Engineer: The surface our minibinder covers is a helix with neighbouring loops and strands, on a phage head closure protein from Lachnospiraceae.

The target: MDYEGALIWEETGKDADGFPQTIQHKTPAYLSETAIKRAEAYEAMRTGVELTAVFRVRLEDWEETRHINNGKPAYAEKVIIDGAEYDIVRVYKPDKSMVELTCS

The starting binder: SGYVERVVAGLRRQLRRDIEAFKREFRAAPPEEQDEVKELALSRMLFRIFAVLGKNLRSVLSGDELIDLLKELDEEVDREVTAFYDAEKARQ

Backbone model:
């Protein structure tokens, strides 16, 4: 099942008064939920890393989130679906067309 | 302890509800989608087990005890879902 969501990254900017503000960058994307592998879930429980979902997204949409952070390539850090935010904790490219995002 | 037993009993009740919801969704799905419905249901129930155990029992169980309990509940769910899946596919 596909969800209409967004891939998110954020940076610190300043408001009109010079105070820090968060600038949010959104890339619309269709996301499909996929099953977690048991080994990954068990390892996350053992190490205390909380996981809630795994999503697949088109590589093209993922690459649109590419930006430079401190001289290095970086990508989206969050997924938003229906107002729910998920932190991306692992990225895996199973093939040339898709990216799997393991989220907390 | 009584607390651990109460948390697990509540989780088992919720997992039974999840399994009944899965059965309804499975029967409603076209045959070509049914394998995906099953795999996603198992994954979502595993996340529920993970969340309940992590939020409620991490402070009272060791890491090894948490993993053992997670595996036990995951295996219980997998057995029930697999038995249902096999019976439904035999009818098709």
């Amino acid at each position: 099942m596909d969800y209409e969501g967004a891939l998110i990254w954020e940076e610190t900017g300043k408001d009109a008064d010079g105070f820090p503000q968060t600038i949010q960058h959104k890339t619309p994307a269709y996301l499909s939920e996929t099953a977690i592998k048991r080994a990954e879930a068990y390892e996350a429980m053992r190490t205390g890393v909380e996981l809630t979902a795994v999503f697949r997204v088109r590589l093209e949409d993922w690459e649109e989130t590419r930006h430079i952070n401190n001289g290095k390539p970086a990508y989206a850090e969050k997924v938003i679906i229906d107002g729910a935010e998920y932190d991306i904790v692992r990225v895996y490219k199973p093939d040339k067309s898709m990216v799997e995002l393991t989220c907390s | 302890s009584g607390y651990v037993e109460r948390v697990v009993a509540g989780l088992r009740r919720q997992l039974r509800r999840d399994i009944e919801a899965f059965k309804r969704e499975f029967r409603a799905a076209p045959p070509e989608e049914q394998d995906e419905v099953k795999e996603l249901a198992l994954s979502r129930m595993l996340f529920r087990i993970f969340a309940v155990l992590g939020k409620n029992l991490r402070s009272v169980l060791s890491g090894d005890e948490l993993i053992d309990l997670l595996k036990e509940l995951d295996e219980e769910v997998d057995r029930e879902v697999t038995a249902f899946y096999d019976a439904e596919k035999a009818r098709q």

Analyst: Every structure and every effect on binding here is a computed prediction, with nothing measured. Each step alters the binder and is compared with the parent sequence, the best design up to that point.

Engineer: Take leucine 53 to proline, in the binder's second helix. The leucine only grazes target Met45.

Analyst: It is predicted to be tolerated, and the parent sequence stays. Proline makes no steady contact. It often disrupts helices, so this peripheral position may be forgiving.

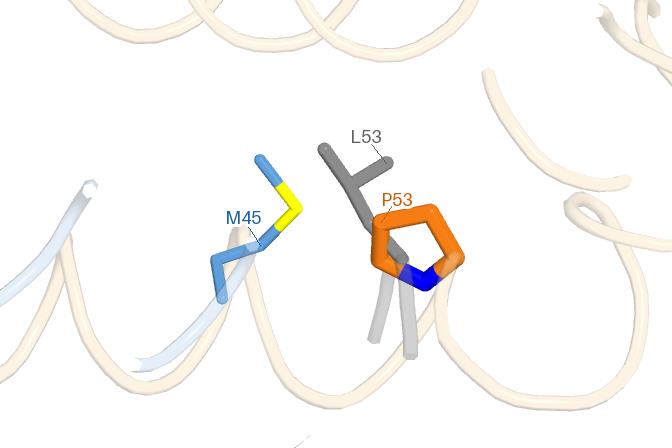
Leucine 53 to proline near target Met45, with the old side chain gray, the new one orange and the target blue. The close-ups each come from a single predicted structure, whose polar contacts are dashed; some don't hold up in repeat predictions, and the text doesn't count them.

Engineer: What about glutamate 39 to glutamine, which brushes target Ala35 from the same helix?

Analyst: The model sees no real change, so it is not kept. Glutamine touches just as lightly, suggesting the charge matters little.

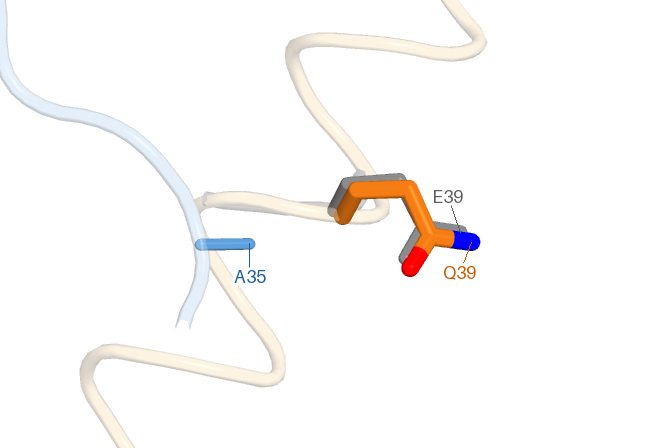
Glutamate 39 to glutamine beside target Ala35.

Engineer: And leucine 40 to isoleucine? The leucine rests against target Glu33 and Thr34.

Analyst: This is predicted to be tolerated, without being adopted. Isoleucine, similarly sized and nonpolar, keeps both contacts.

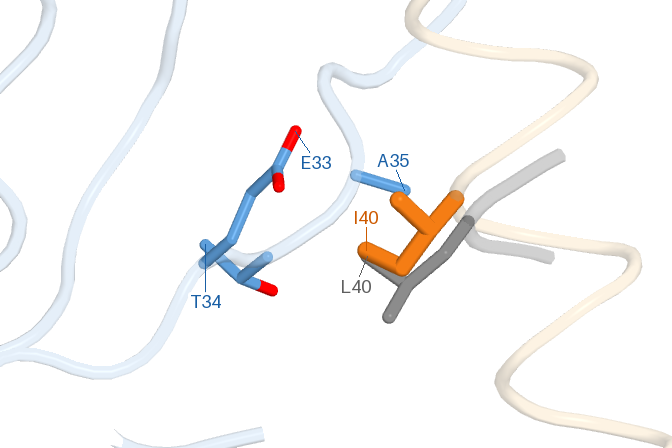
Leucine 40 to isoleucine with target Glu33, Thr34 and Ala35.

Engineer: In the third helix, binder Asp74 forms a salt bridge with target Arg38 and a hydrogen bond with target Tyr42. What does aspartate 74 to arginine do?

Analyst: It is predicted to destabilize the complex and is dropped. Both bonds disappear, and the new positive charge sits near target Arg38, probably repelling it.

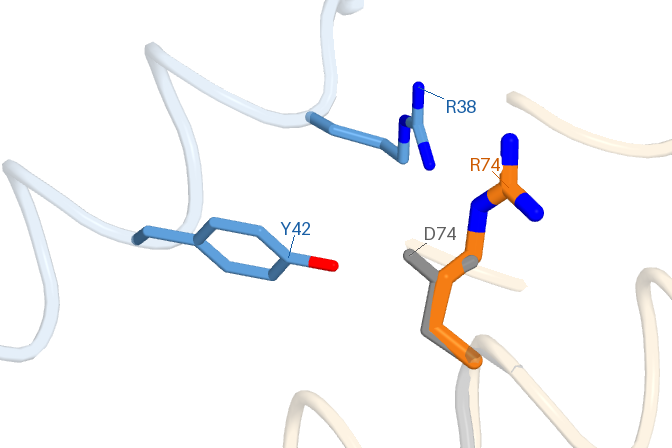
Aspartate 74 to arginine by target Arg38 and Tyr42, with the old binder laid onto the new pose.

Engineer: How about lysine 71 to glutamate? The lysine lies against target Tyr42.

Analyst: Binding is about as likely, by the model, so the parent sequence stands. Glutamate touches the same tyrosine, which seems indifferent to the charge.

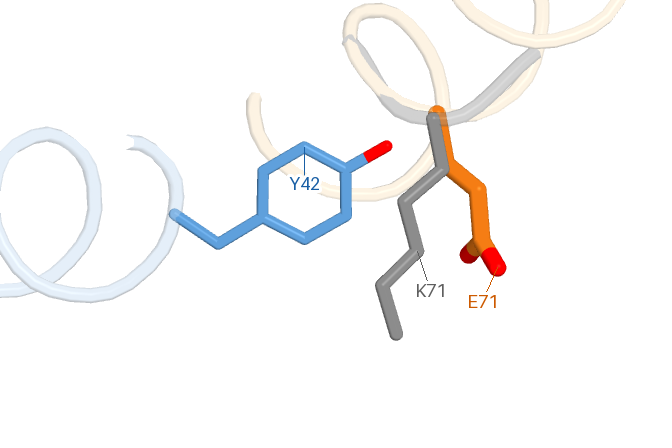
Lysine 71 to glutamate against target Tyr42.

Engineer: Binder Asp78 also forms a salt bridge with target Arg38. What about aspartate 78 to arginine?

Analyst: That is a predicted gain, and it becomes the parent sequence. The arginine packs against target Arg38 despite their like charges, while binder Glu25 gains a hydrogen bond to target Tyr3. That distant contact may help, but the local chemistry does not explain the result.

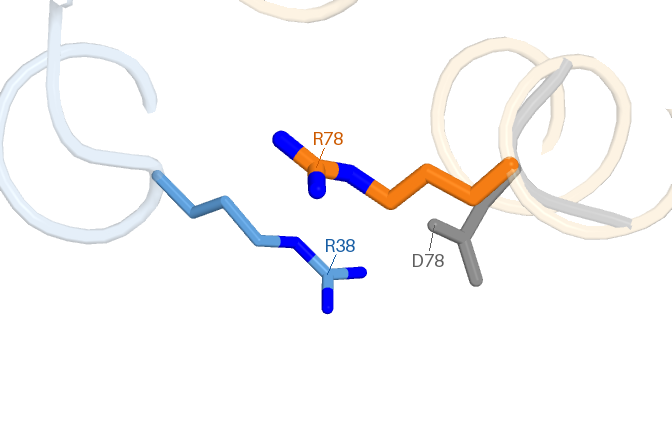
Aspartate 78 to arginine by target Arg38, with the old binder laid onto the new pose.

Engineer: Consider serine 43 to asparagine. This second-helix serine touches target Ala35 and hydrogen-bonds to the backbone of target Ile36.

Analyst: The predicted loss is large, and the substitution is discarded. The model cannot place the binder with confidence. A longer side chain may be harder to fit so near the target backbone.

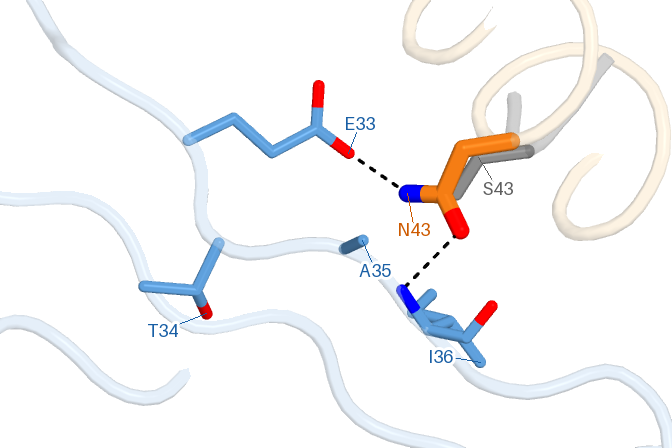
Serine 43 to asparagine near target Ala35 and Ile36.

Engineer: And leucine 40 to phenylalanine? The leucine now meets target Tyr3, Glu33 and Ala35.

Analyst: This variant is less likely to bind, by the model, and is set aside. The ring reaches target Met1 and Thr34 but leaves Tyr3, as does binder Glu25. Its bulk may shift this edge of the interface.

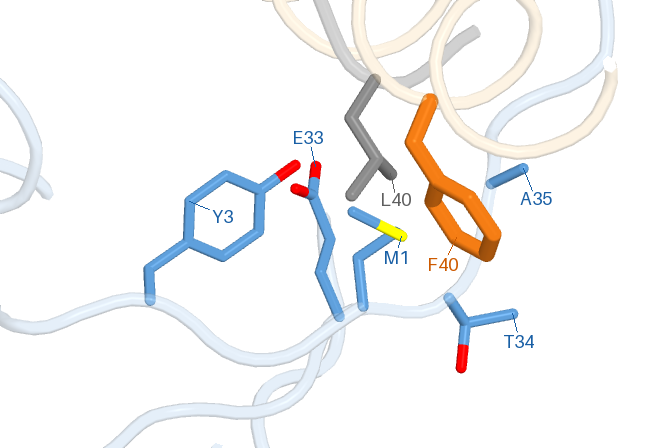
Leucine 40 to phenylalanine among target Met1, Tyr3 and Glu33.

Engineer: This step combines serine 43 to asparagine, phenylalanine 50 to isoleucine and glycine 63 to leucine. The serine bonds to the target backbone, the phenylalanine covers target Ala41, Ala44, Met45 and Leu51, and the glycine has no steady partner.

Analyst: Together they are predicted to be severely damaging and are not kept. No reliable placement emerges. The asparagine alone does similar harm, so the other two cannot be judged.

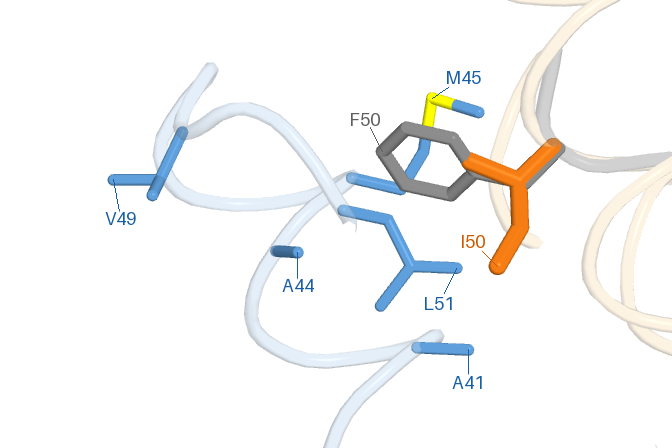
Phenylalanine 50 to isoleucine near target Ala41, Met45 and Leu51, with the variant laid onto the earlier pose.

Engineer: What of glutamate 33 to tryptophan, where the binder's glutamate touches target Met1?

Analyst: A predicted loss, so the parent sequence holds. Tryptophan finds no lasting partner, and binder Glu25 loses target Tyr3, which may loosen this edge.

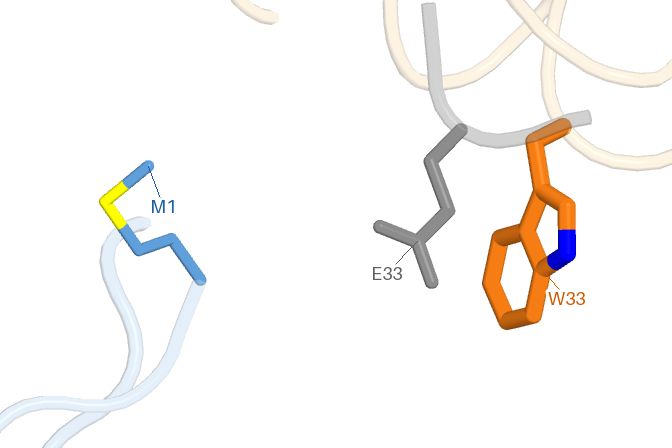
Glutamate 33 to tryptophan near target Met1.

Engineer: Now take glutamate 33 to isoleucine, glutamate 36 to lysine and leucine 40 to alanine. Both glutamates touch target Met1, the second bonding to its backbone, and the leucine meets target Tyr3, Glu33 and Ala35.

Analyst: The set is predicted to destabilize the complex and is dropped. Isoleucine skims target Met1, lysine has no steady contact, and alanine touches only that methionine. Thinner packing is a plausible cause, though no single substitution can be blamed.

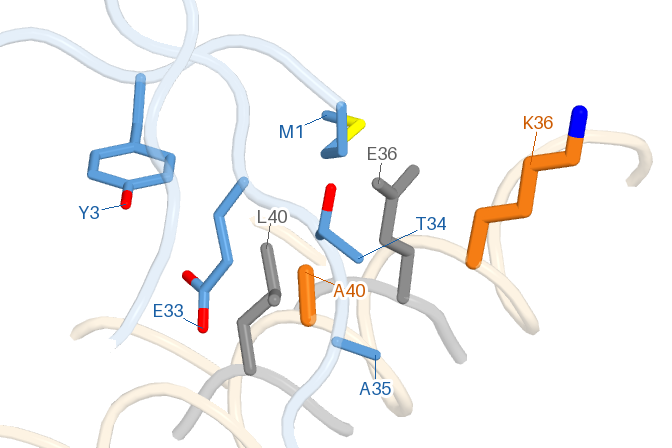
Leucine 40 to alanine and glutamate 36 to lysine near target Met1, Tyr3 and Glu33.

Engineer: How does isoleucine 67 to alanine fare? The isoleucine leans on target Met45 and Arg46 from the third helix.

Analyst: It is predicted to be tolerated, leaving the parent sequence in place. Alanine still touches target Arg46, and binder Asp64 gains a salt bridge to that arginine, perhaps offsetting the lost packing.

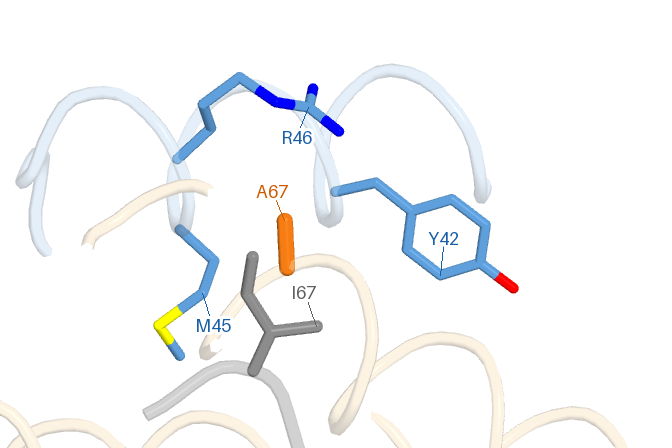
Isoleucine 67 to alanine beside target Met45 and Arg46.

Engineer: Suppose glycine 63 to leucine, isoleucine 67 to alanine and arginine 78 to aspartate come together. The glycine lacks a partner, the isoleucine touches target Met45 and Arg46, and the arginine touches target Arg38.

Analyst: The combination is predicted to stabilize the complex, and all three carry forward. Leucine reaches target Arg46 and Gly48, alanine keeps both contacts, and aspartate restores its salt bridge. Binder Asp64 and Asp68 also pair with target Arg46. Surrounding that arginine may be what helps, but the leucine's share is not isolated.

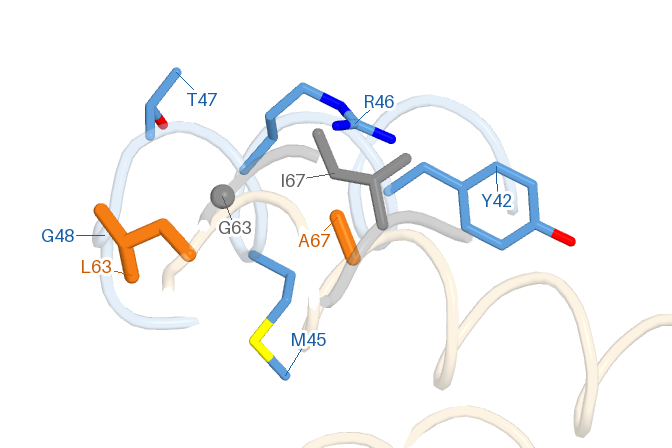
Isoleucine 67 to alanine and glycine 63 to leucine around target Met45, Arg46 and Gly48.

Engineer: And glycine 54 to methionine? The glycine hardly reaches target Met45.

Analyst: The prediction is essentially unchanged, so it is not adopted. Methionine packs against target Met45, but binder Leu63 and Asp64 lose target Arg46, possibly an even trade.

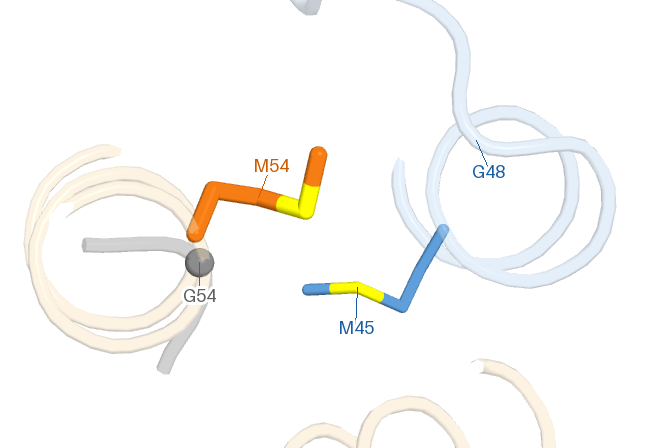
Glycine 54 to methionine near target Met45 and Gly48.

Engineer: What if glycine 54 to methionine joins serine 43 to asparagine and phenylalanine 47 to lysine? The serine holds the target backbone, and the phenylalanine sits among target Ile36, Leu51, Thr52, Ala53, Tyr86 and Ser104.

Analyst: That is predicted to be damaging and is not kept. Lysine forms a salt bridge with target Glu33 but retains only Ile36 from that pocket, a possible cause. Asparagine keeps the backbone bond here, so its effect seems to depend on its neighbours.

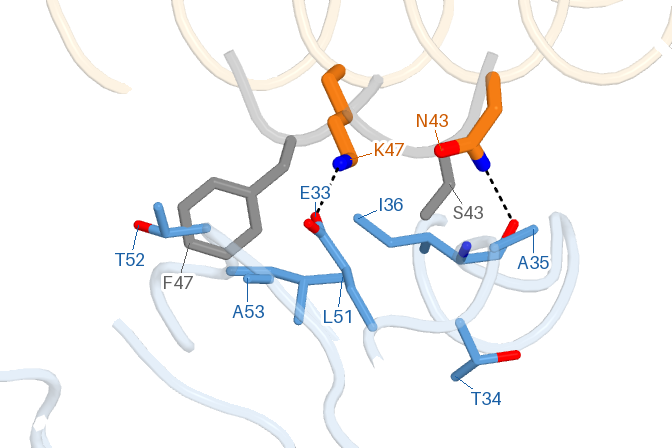
Phenylalanine 47 to lysine and serine 43 to asparagine near target Glu33, Ile36 and Leu51.

Engineer: What about alanine 90 to arginine, late in the third helix and without a steady target contact?

Analyst: The model finds neither gain nor loss, and the parent sequence stays. Arginine also finds no partner, presumably being too distant.

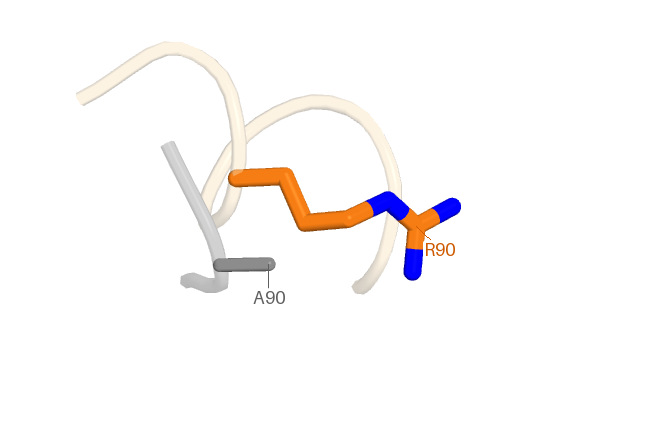
Alanine 90 to arginine, with no target residue close enough to draw.

Engineer: And phenylalanine 47 to glutamate, where the ring occupies the pocket by target Ile36 and Leu51?

Analyst: This is far less likely to bind, by the model, and is discarded. Of the pocket contacts, only target Ile36 remains. As with lysine, a charge probably suits this largely nonpolar site poorly.

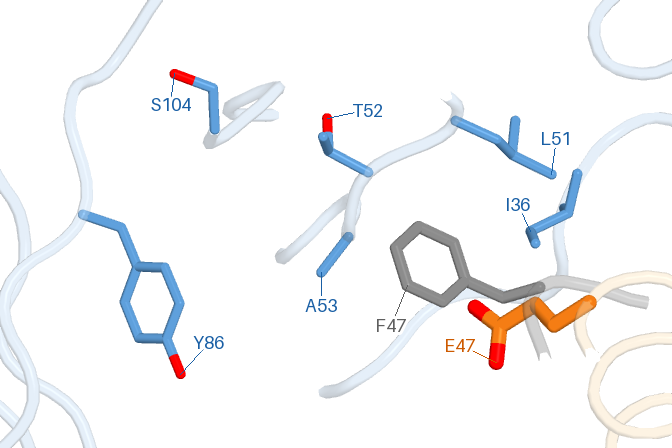
Phenylalanine 47 to glutamate among target Ile36, Leu51, Ala53 and Tyr86.

Engineer: Consider aspartate 74 to methionine. The aspartate still bonds with target Arg38 and Tyr42.

Analyst: It is predicted to be advantageous and enters the parent sequence. Methionine lies against both residues. Nonpolar packing apparently more than replaces the polar bonds, without the repulsion arginine may bring here.

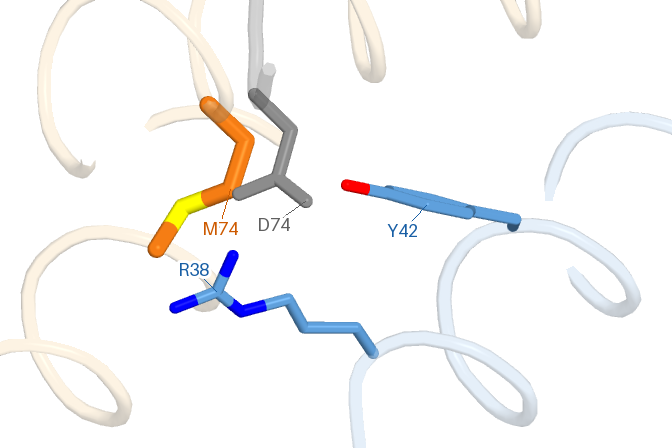
Aspartate 74 to methionine against target Arg38 and Tyr42.

Engineer: How about leucine 46 to arginine, arginine 48 to glycine and phenylalanine 50 to tyrosine? On the target, the leucine touches Ile36, Arg38 and Ala41, the arginine bonds to the Asp82 backbone, and the phenylalanine covers Ala41, Ala44, Met45 and Leu51.

Analyst: A large predicted loss follows, and none is kept. The binder's position becomes uncertain. Polar groups on nonpolar surfaces, or glycine weakening the helix, could contribute, but their effects cannot be separated.

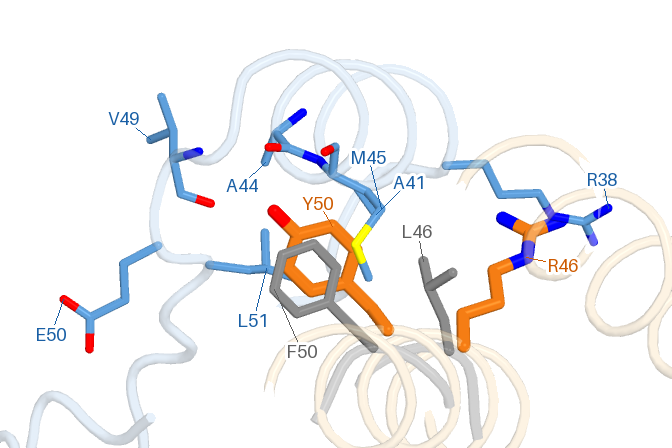
Phenylalanine 50 to tyrosine and leucine 46 to arginine near target Arg38, Ala41 and Met45, with the variant laid onto the earlier pose.

Engineer: Which design comes out best overall?

Analyst: The one carrying glycine 63 to leucine, isoleucine 67 to alanine and aspartate 74 to methionine, with position 78 back at aspartate. By the model, it is far more likely to bind than the start, and its interface is confidently predicted.

Its sequence: SGYVERVVAGLRRQLRRDIEAFKREFRAAPPEEQDEVKELALSRMLFRIFAVLGKNLRSVLSLDELADLLKELMEEVDREVTAFYDAEKARQ

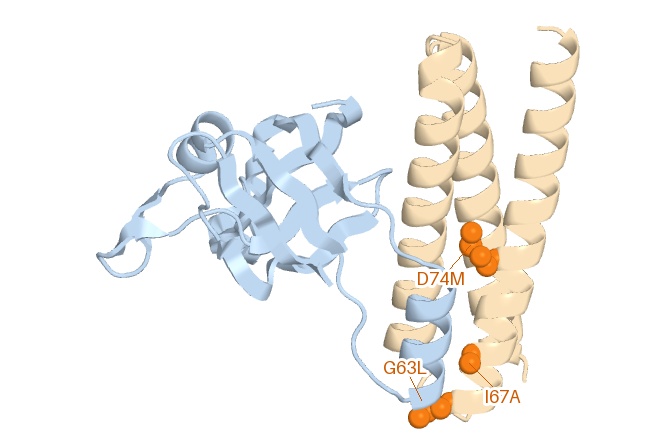
The final complex, with the target pale blue, the binder pale orange and side chains that differ from the start as orange spheres.

Engineer: So what does this target want from a binder?

Analyst: On the binder's second helix, the predictions favor a large nonpolar Phe47 in the pocket by target Ile36 and Leu51, a small Ser43 bonding to the target backbone, and leucine or isoleucine at 40. Binder Leu46 and Phe50 cover the target helix, though neither is changed alone.

On the third helix, they favor Met74 against target Arg38 and Tyr42, and, as a group, Leu63, a small Ala67 and acidic Asp64 and Asp68 around target Arg46. They argue against a charge at binder position 47, arginine at 74, asparagine at 43 and bulky rings at 33 or 40.